The target is an aralkylamine N-acetyltransferase from Panagrolaimidae nematodes. Its site is a largely helical surface, bordered by loops and strands, that mixes hydrophobic and charged side chains.

Target sequence: MADGEPFGEGLVIRKATDDDFQDILDFICEDFMINEPLTDALNGKRHEMEQLFIDLVKQGLSEPHLTYLVRSTNSNKVAALRLTGVLDRPHEPEELPHYESYTADVIAKLLSTLEHKTWDILPPNVSRLATWIIISVGKDFTRRGIAQKLVEYKLDEIKRAGCSGIVTEATASNSQKLFSKLGYTVLYEILHSDWKDKNDQVIFKCNDSTDRAQLNYISL

Starting nanobody: QVQLVESGGGLVQAGGSLRLSCVVSGSDLSRYDPGWYRQAPGKQRELVAAILVERSAIYVDSVKGRFTISKDNAKKTVYLQMNSLKPEDTADYFCNLQKGRFGTPDVWGQGTQVTVSS

Predicted structure:
């Protein structure tokens, strides 16, 4: 199979396959997770988060195979990831997830709560959407416009998969700014000050400026 | 409620083979994306193999070409064929079912022990 298309200086992009599973998981756990504000706020470690990320990568590697991986031509290192899934409007109410690790559990519940709002808010004729599960640019490759290129890459393929739009849970202020710039609509958001545990304590106190999680949407 | 029972573990010499089974009760196996995980003493549980939608499978690098995951929906059973076993494959082996984006419900078996002697 081809090595991929040029994707900026020293970079190639190609569709991820099952053979990329370990590289994708390692990139998420060793790069993305370290700088992700929710995980950072809880001082989350790989062993606490790994099962959640395994589940997400399994979704992103499933049909219709819309996940793309950017690699450095020099080192073959993963430089960026567009982990892409598909969401179909559920026929019945969906349960909130449960994970043994507290850190994974509370993050998954926040993401699932946002995701569930998609179908409460969007009109009934919207039945299939793509989702950016994880958009991440490796720390050594930032400030080159890679994230924007990724979320704009081959959108016609997403339409052909039957998706009428794209939703994503933007958990970091930088991704929130990116999606705003690209014309996404905020369908719903949860302020961290309103997201509390059963003891009425705020769960996420981020170390950066991030103070909310957003459900962002764009029609295709 | 969904329950999982693993079997087929045991002691085997390096280079040998074992076939693990995971019997699912309480639900239809066809609704899930199953996986096998293992946990060696003093180590974290790690993925070994999983079946994705449309019957493709993923494997961690250390077992590629040696292990094969499969399922039989009629028998409600998930299998892990383990060939060319190595001492580093020694671990408790667990099956897991995934439905939807976030591993829901979170369903695990009790595990079966595999010991590979040198």

Numbering is sequential along each chain, not by an antibody scheme. All structures and outcomes here are computed predictions, not laboratory measurements. Each trial modifies the reference, meaning the best design so far.

In trial 1, D33->E/S56->G/F102->L is predicted to cause a steep decline in affinity from the starting design. Originally, binder D33 grazes target K58, binder S56 hydrogen-bonds to target D18, and binder F102 sits among target L52, L56, P97, Y99, A108, L111 and S112. The variant has no reliable pose. Leucine may underfill that hydrophobic pocket, but the replacements cannot be judged separately.

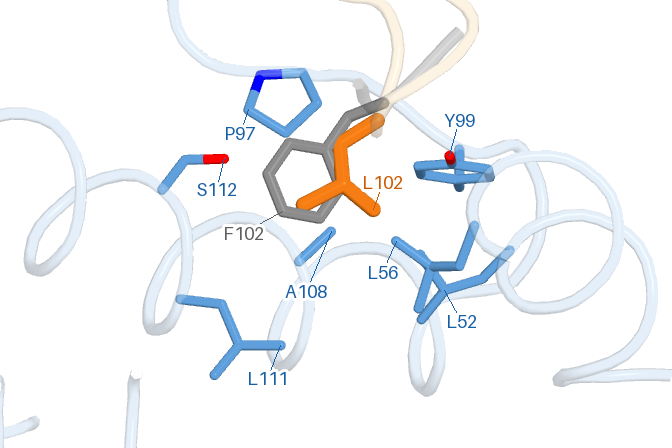
F102->L beside target L52, L56, Y99 and L111, with the old side chain gray, the new one orange and target residues blue. Here and below, any dashes link polar atoms that lie close in one sampled model; the text goes by what most predictions agree on, which may be fewer bonds.

In trial 2, Q98->T/T104->N/D106->T pushes predicted binding upward and becomes the reference. In CDR3, T98 keeps the hydrogen bond to target K58 but gives up target D55. Binder 104, previously marginal, now rests on target P97 and hydrogen-bonds to the backbone of target E95. Binder 106 loses its faint target contacts, though shedding a negative charge near target E100 may help.

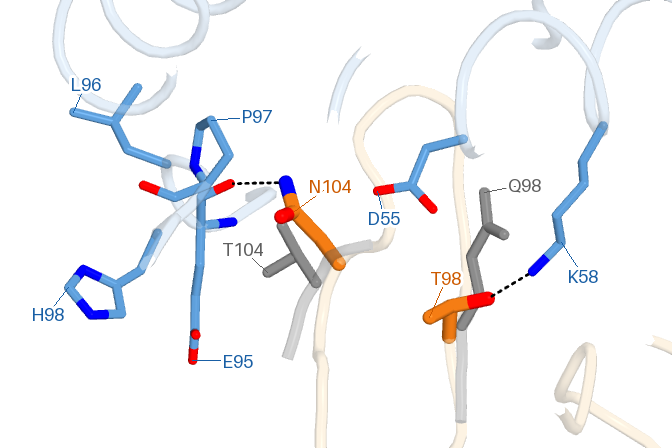
T104->N and Q98->T with target D55, K58, E95 and P97.

In trial 3, S56->T/N104->K is predicted to reduce affinity sharply. Binder T56 touches target D18 without the serine's hydrogen bond. Binder K104 stays on target P97 but trades the bond to target E95 for one to target S112. The new bond may not repay those lost.

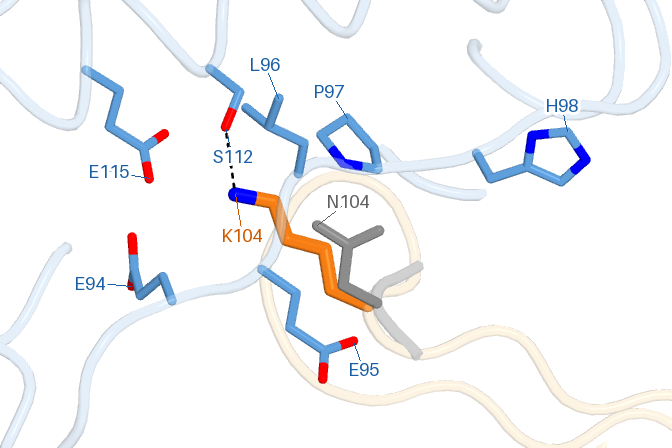
N104->K with target E95, P97 and S112.

In trial 4, L29->I/P105->I likely favors complex formation, and it becomes the reference. Binder 29 makes no stable target contact either way, and binder I105, unlike the proline, just brushes target E95. Binder K64 gains a salt bridge to target D19, while binder T98 loses its bond to target K58 and binder F102 leaves target A108. The effect may be indirect, through loop shape.

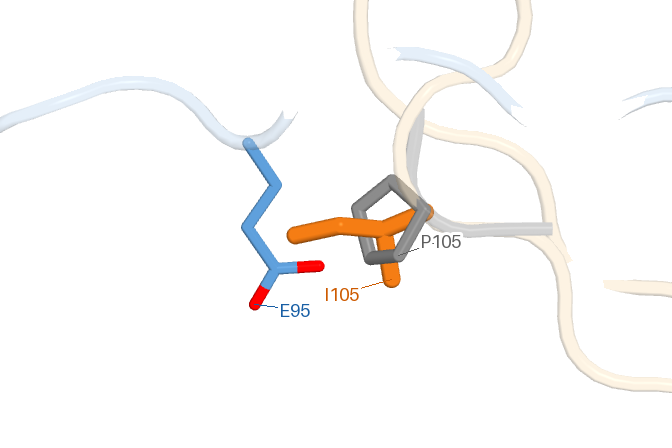
P105->I with target E95.

In trial 5, after G103->L/N104->T, computed affinity is much lower. Where glycine barely reaches the target, binder L103 lies against target D55 and Y99 and makes backbone hydrogen bonds to target H98 and Y99. However, binder F102 loses its backbone bond to target Y99, and binder T104 keeps target P97 without the bond to E95. The bulky leucine may disturb CDR3 despite its added contacts.

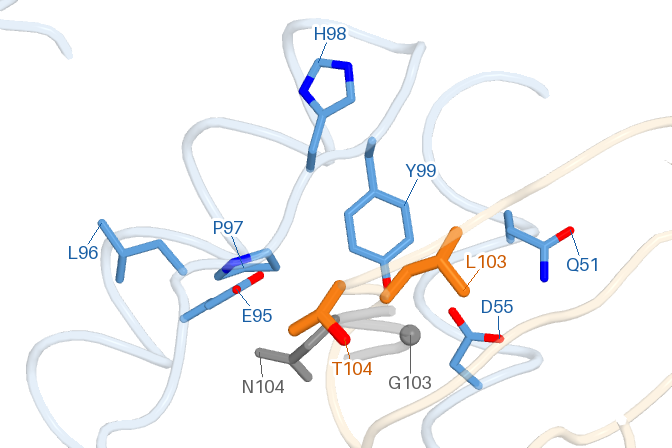
N104->T and G103->L with target D55, E95, P97, H98 and Y99.

In trial 6, predicted binding under Y59->W/G103->K/N104->M is severely impaired. Binder Y59 only skims target F21 in the reference, and the variant cannot be placed with confidence. Methionine cannot make the asparagine's side-chain bond to target E95, and lysine may crowd binder position 103, but neither explanation is isolated.

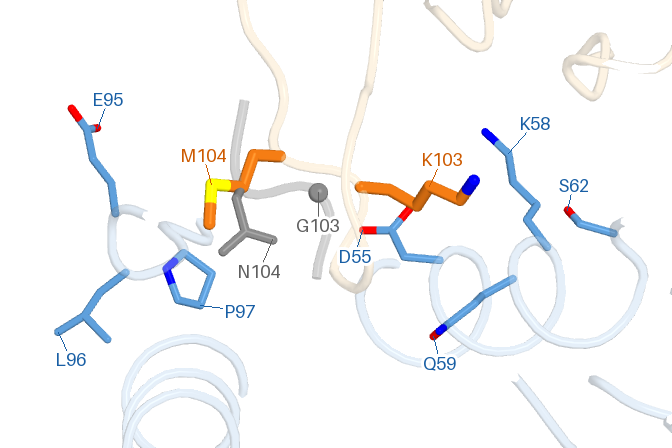
N104->M and G103->K with target D55, K58, E95 and P97.

In trial 7, I58->L/N104->T brings a large predicted decline from the reference. Binder 58, in CDR2, keeps target D18 and F21 but loses target K58. Binder T104 gives up target E95 and P97, only grazing L96 and H98. Binder T98 regains its bond to target K58, but the salt bridge from binder R45 to target E100 disappears.

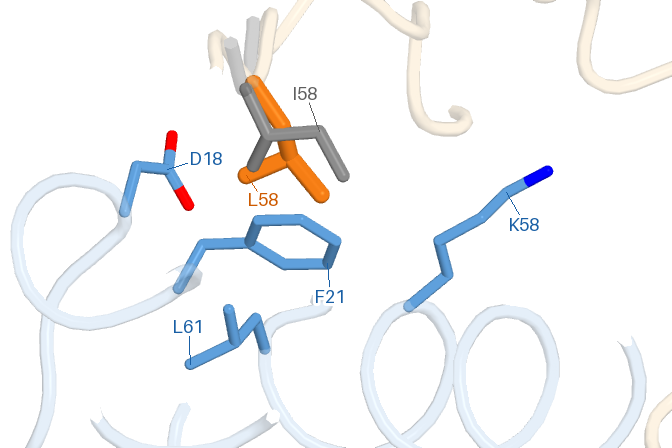
I58->L with target D18, F21, K58 and L61.

In trial 8, I58->L/G103->A/T106->N pushes predicted binding downward. Binder L58 matches the isoleucine's contacts, A103 stays as peripheral as glycine, and position 106 remains off the target. Binder T98 again bonds to target K58. The cost may lie in the framework, where R45 loses target E100 and D61 loses its backbone bond to target Q22.

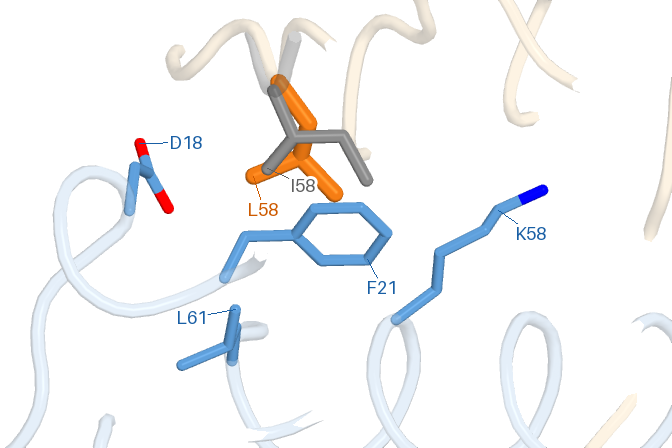
I58->L beside target D18, F21, K58 and L61.

In trial 9, I58->L/G103->A/N104->T is predicted to weaken affinity greatly. Binder L58 preserves the old contacts, and A103 settles against target D55. Binder T104 touches target E95 but loses the hydrogen bond and target P97. Binder D61 again loses its bond to target Q22, and added contacts from binder A50 and T98 to target K58 apparently do not compensate.

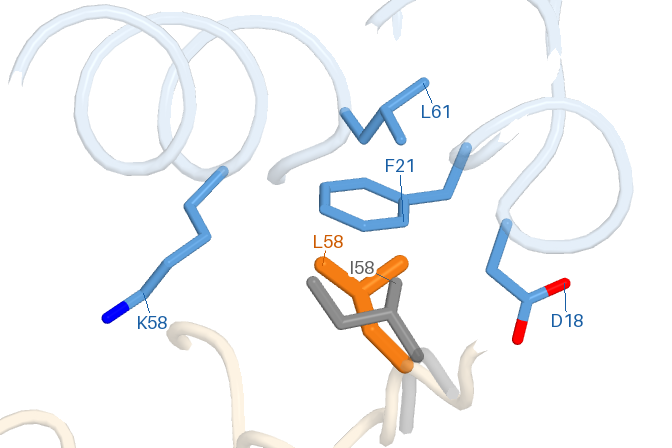
Target D18, F21, K58 and L61 around I58->L.

In trial 10, P34->A/I58->L/N104->T likely favors the complex and becomes the reference. Binder L58 adds target L61 to the isoleucine's contacts, T104 touches target E95 without a hydrogen bond, and T98 recovers its bond to target K58. Only P34->A separates this design from trial 7, so it accounts for the reversal, although neither residue has a steady target contact. Removing proline's backbone constraint at the end of CDR1 may let the binding loops seat better.

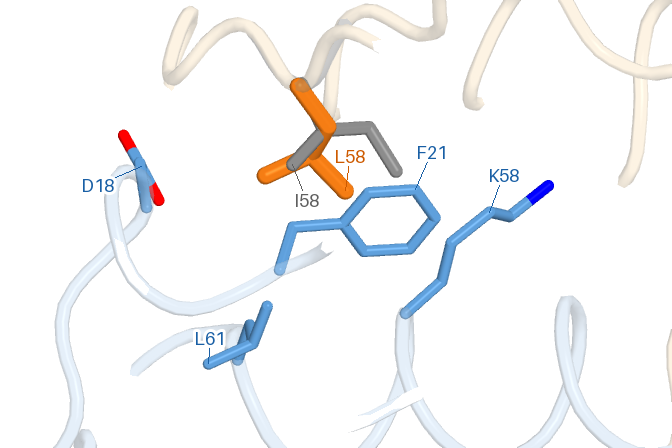
I58->L alongside target D18, F21, K58 and L61.

In trial 11, after F102->Y/G103->A/T106->N, expected affinity is higher, making this the reference. Binder Y102 keeps the phenylalanine's packing against target L52, L56, P97, L111 and S112, and its backbone bond to target Y99. Binder A103 barely meets target D55, and N106 stays off the target. The pocket accepts either aromatic ring, but the contacts do not explain the gain.

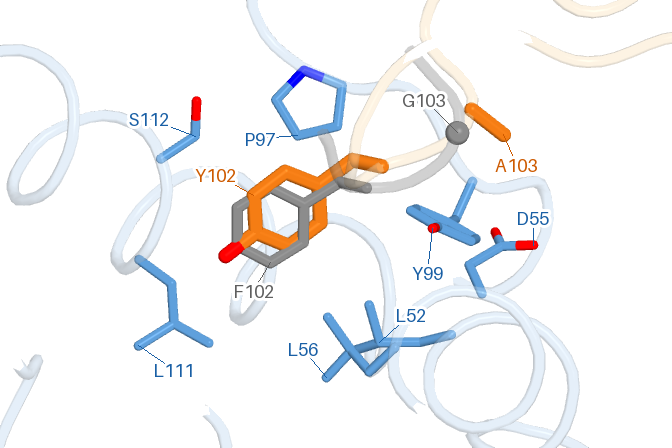
F102->Y and G103->A with target L52, D55, L56, Y99 and L111.

In trial 12, modelled binding under D33->R/E54->D/T98->R is heavily impaired, and no dependable pose emerges. In the reference, binder D33 and T98 both meet target K58, so arginines there plausibly bring charge repulsion. Binder E54 lies against target S62 and E63, bonding to the latter's backbone, a reach the shorter aspartate may lack.

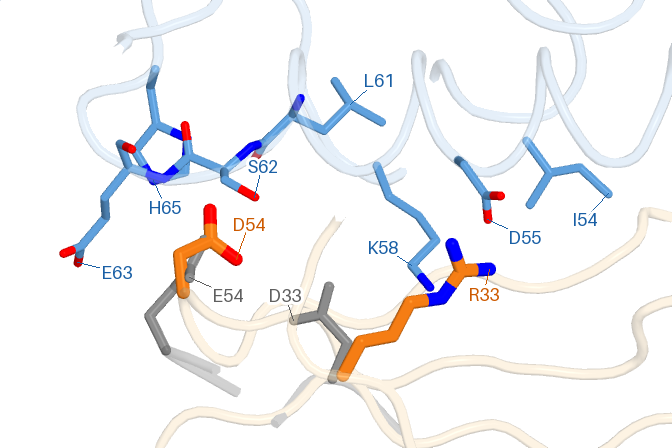
E54->D and D33->R, overlaid on the reference pose, with target K58, S62 and E63.

In trial 13, D33->Q/E54->R gives a large drop in predicted affinity. Binder Q33 stays on target K58 and adds a hydrogen bond to target S62. Binder R54 forms a salt bridge with target E63 but loses that residue's backbone and its contact with S62, while binder R101 leaves target L87. The new pairings may be worth less than the backbone bond and an acid beside target K58.

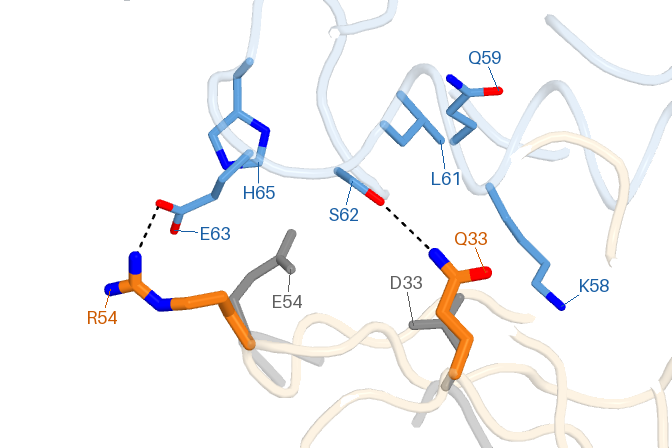
E54->R and D33->Q with target K58, S62 and E63.

In trial 14, L52->V/T98->V/T104->V pushes predicted binding far downward. The shorter binder V52 keeps target K58 but no longer reaches target L61. Binder V98 lacks the hydroxyl that bonded to target K58, and binder V104 shifts from target P97 to E95. Binder Y37 also loses its hydrogen bond to target Q51, suggesting a wider rearrangement.

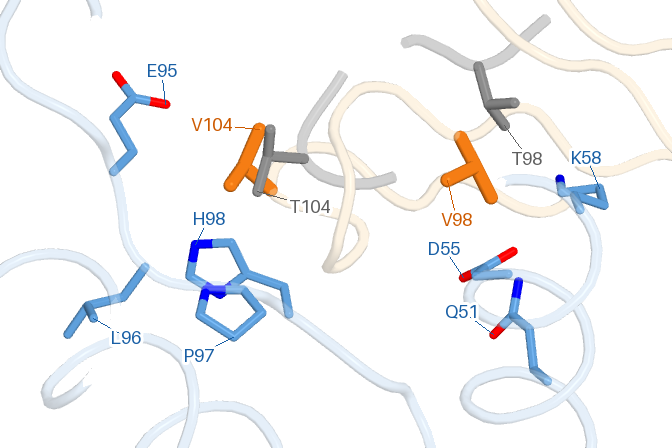
T104->V and T98->V with target D55, K58, E95 and P97.

In trial 15, A57->Y/L58->K/T104->H is predicted to reduce affinity drastically, leaving no credible pose. In the reference, binder A57 grazes target D18, binder L58 covers target D18, F21 and L61, and binder T104 rests on target P97. A charged lysine against the hydrophobic F21 and L61 is a plausible cause, though the added rings could also crowd the interface.

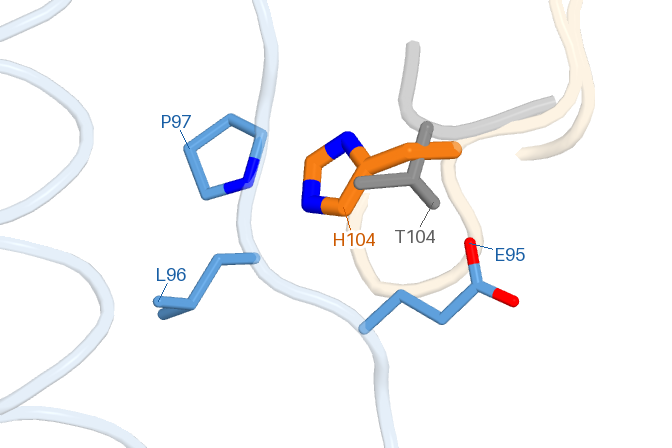
T104->H, overlaid on the reference pose, with target E95, L96 and P97.

The best design overall comes from trial 11, with a confidently modelled interface and far better predicted binding than the start. It carries L29->I/P34->A/I58->L/Q98->T/F102->Y/G103->A/P105->I/D106->N, with position 104 back at threonine.

Final sequence: QVQLVESGGGLVQAGGSLRLSCVVSGSDISRYDAGWYRQAPGKQRELVAAILVERSALYVDSVKGRFTISKDNAKKTVYLQMNSLKPEDTADYFCNLTKGRYATINVWGQGTQVTVSS

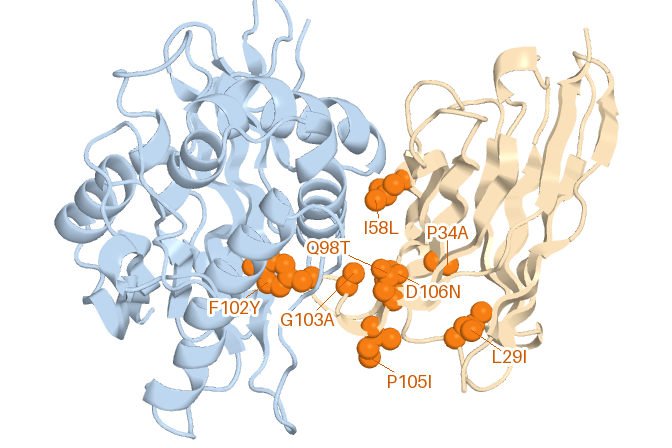
The final complex, with the target pale blue, the binder pale orange and side chains that differ from the start as orange spheres.

The predictions favor an aromatic residue at binder 102 in the pocket around target L52, L56 and L111, next to binder R101, which forms salt bridges with target E115 and E169. They favor leucines at binder 52 and 58 over the patch formed by target F21 and L61, with alanine at binder 34 in support. Among polar positions, they favor binder D33 and T98 beside target K58, and binder E54 at the backbone of target E63. The framework contributes too, with Y37 on target Q51, L47 on target F21 and I54, D61 on target Q22 and K64 on target D19.

Binder 103 appears best kept to glycine or alanine, and 104 to threonine or asparagine, depending on background. Although these lessons come from combined replacements, the predictions argue against bulk at those two positions, positive charge near target K58 or the hydrophobic patch, and smaller side chains at binder 52 or 102.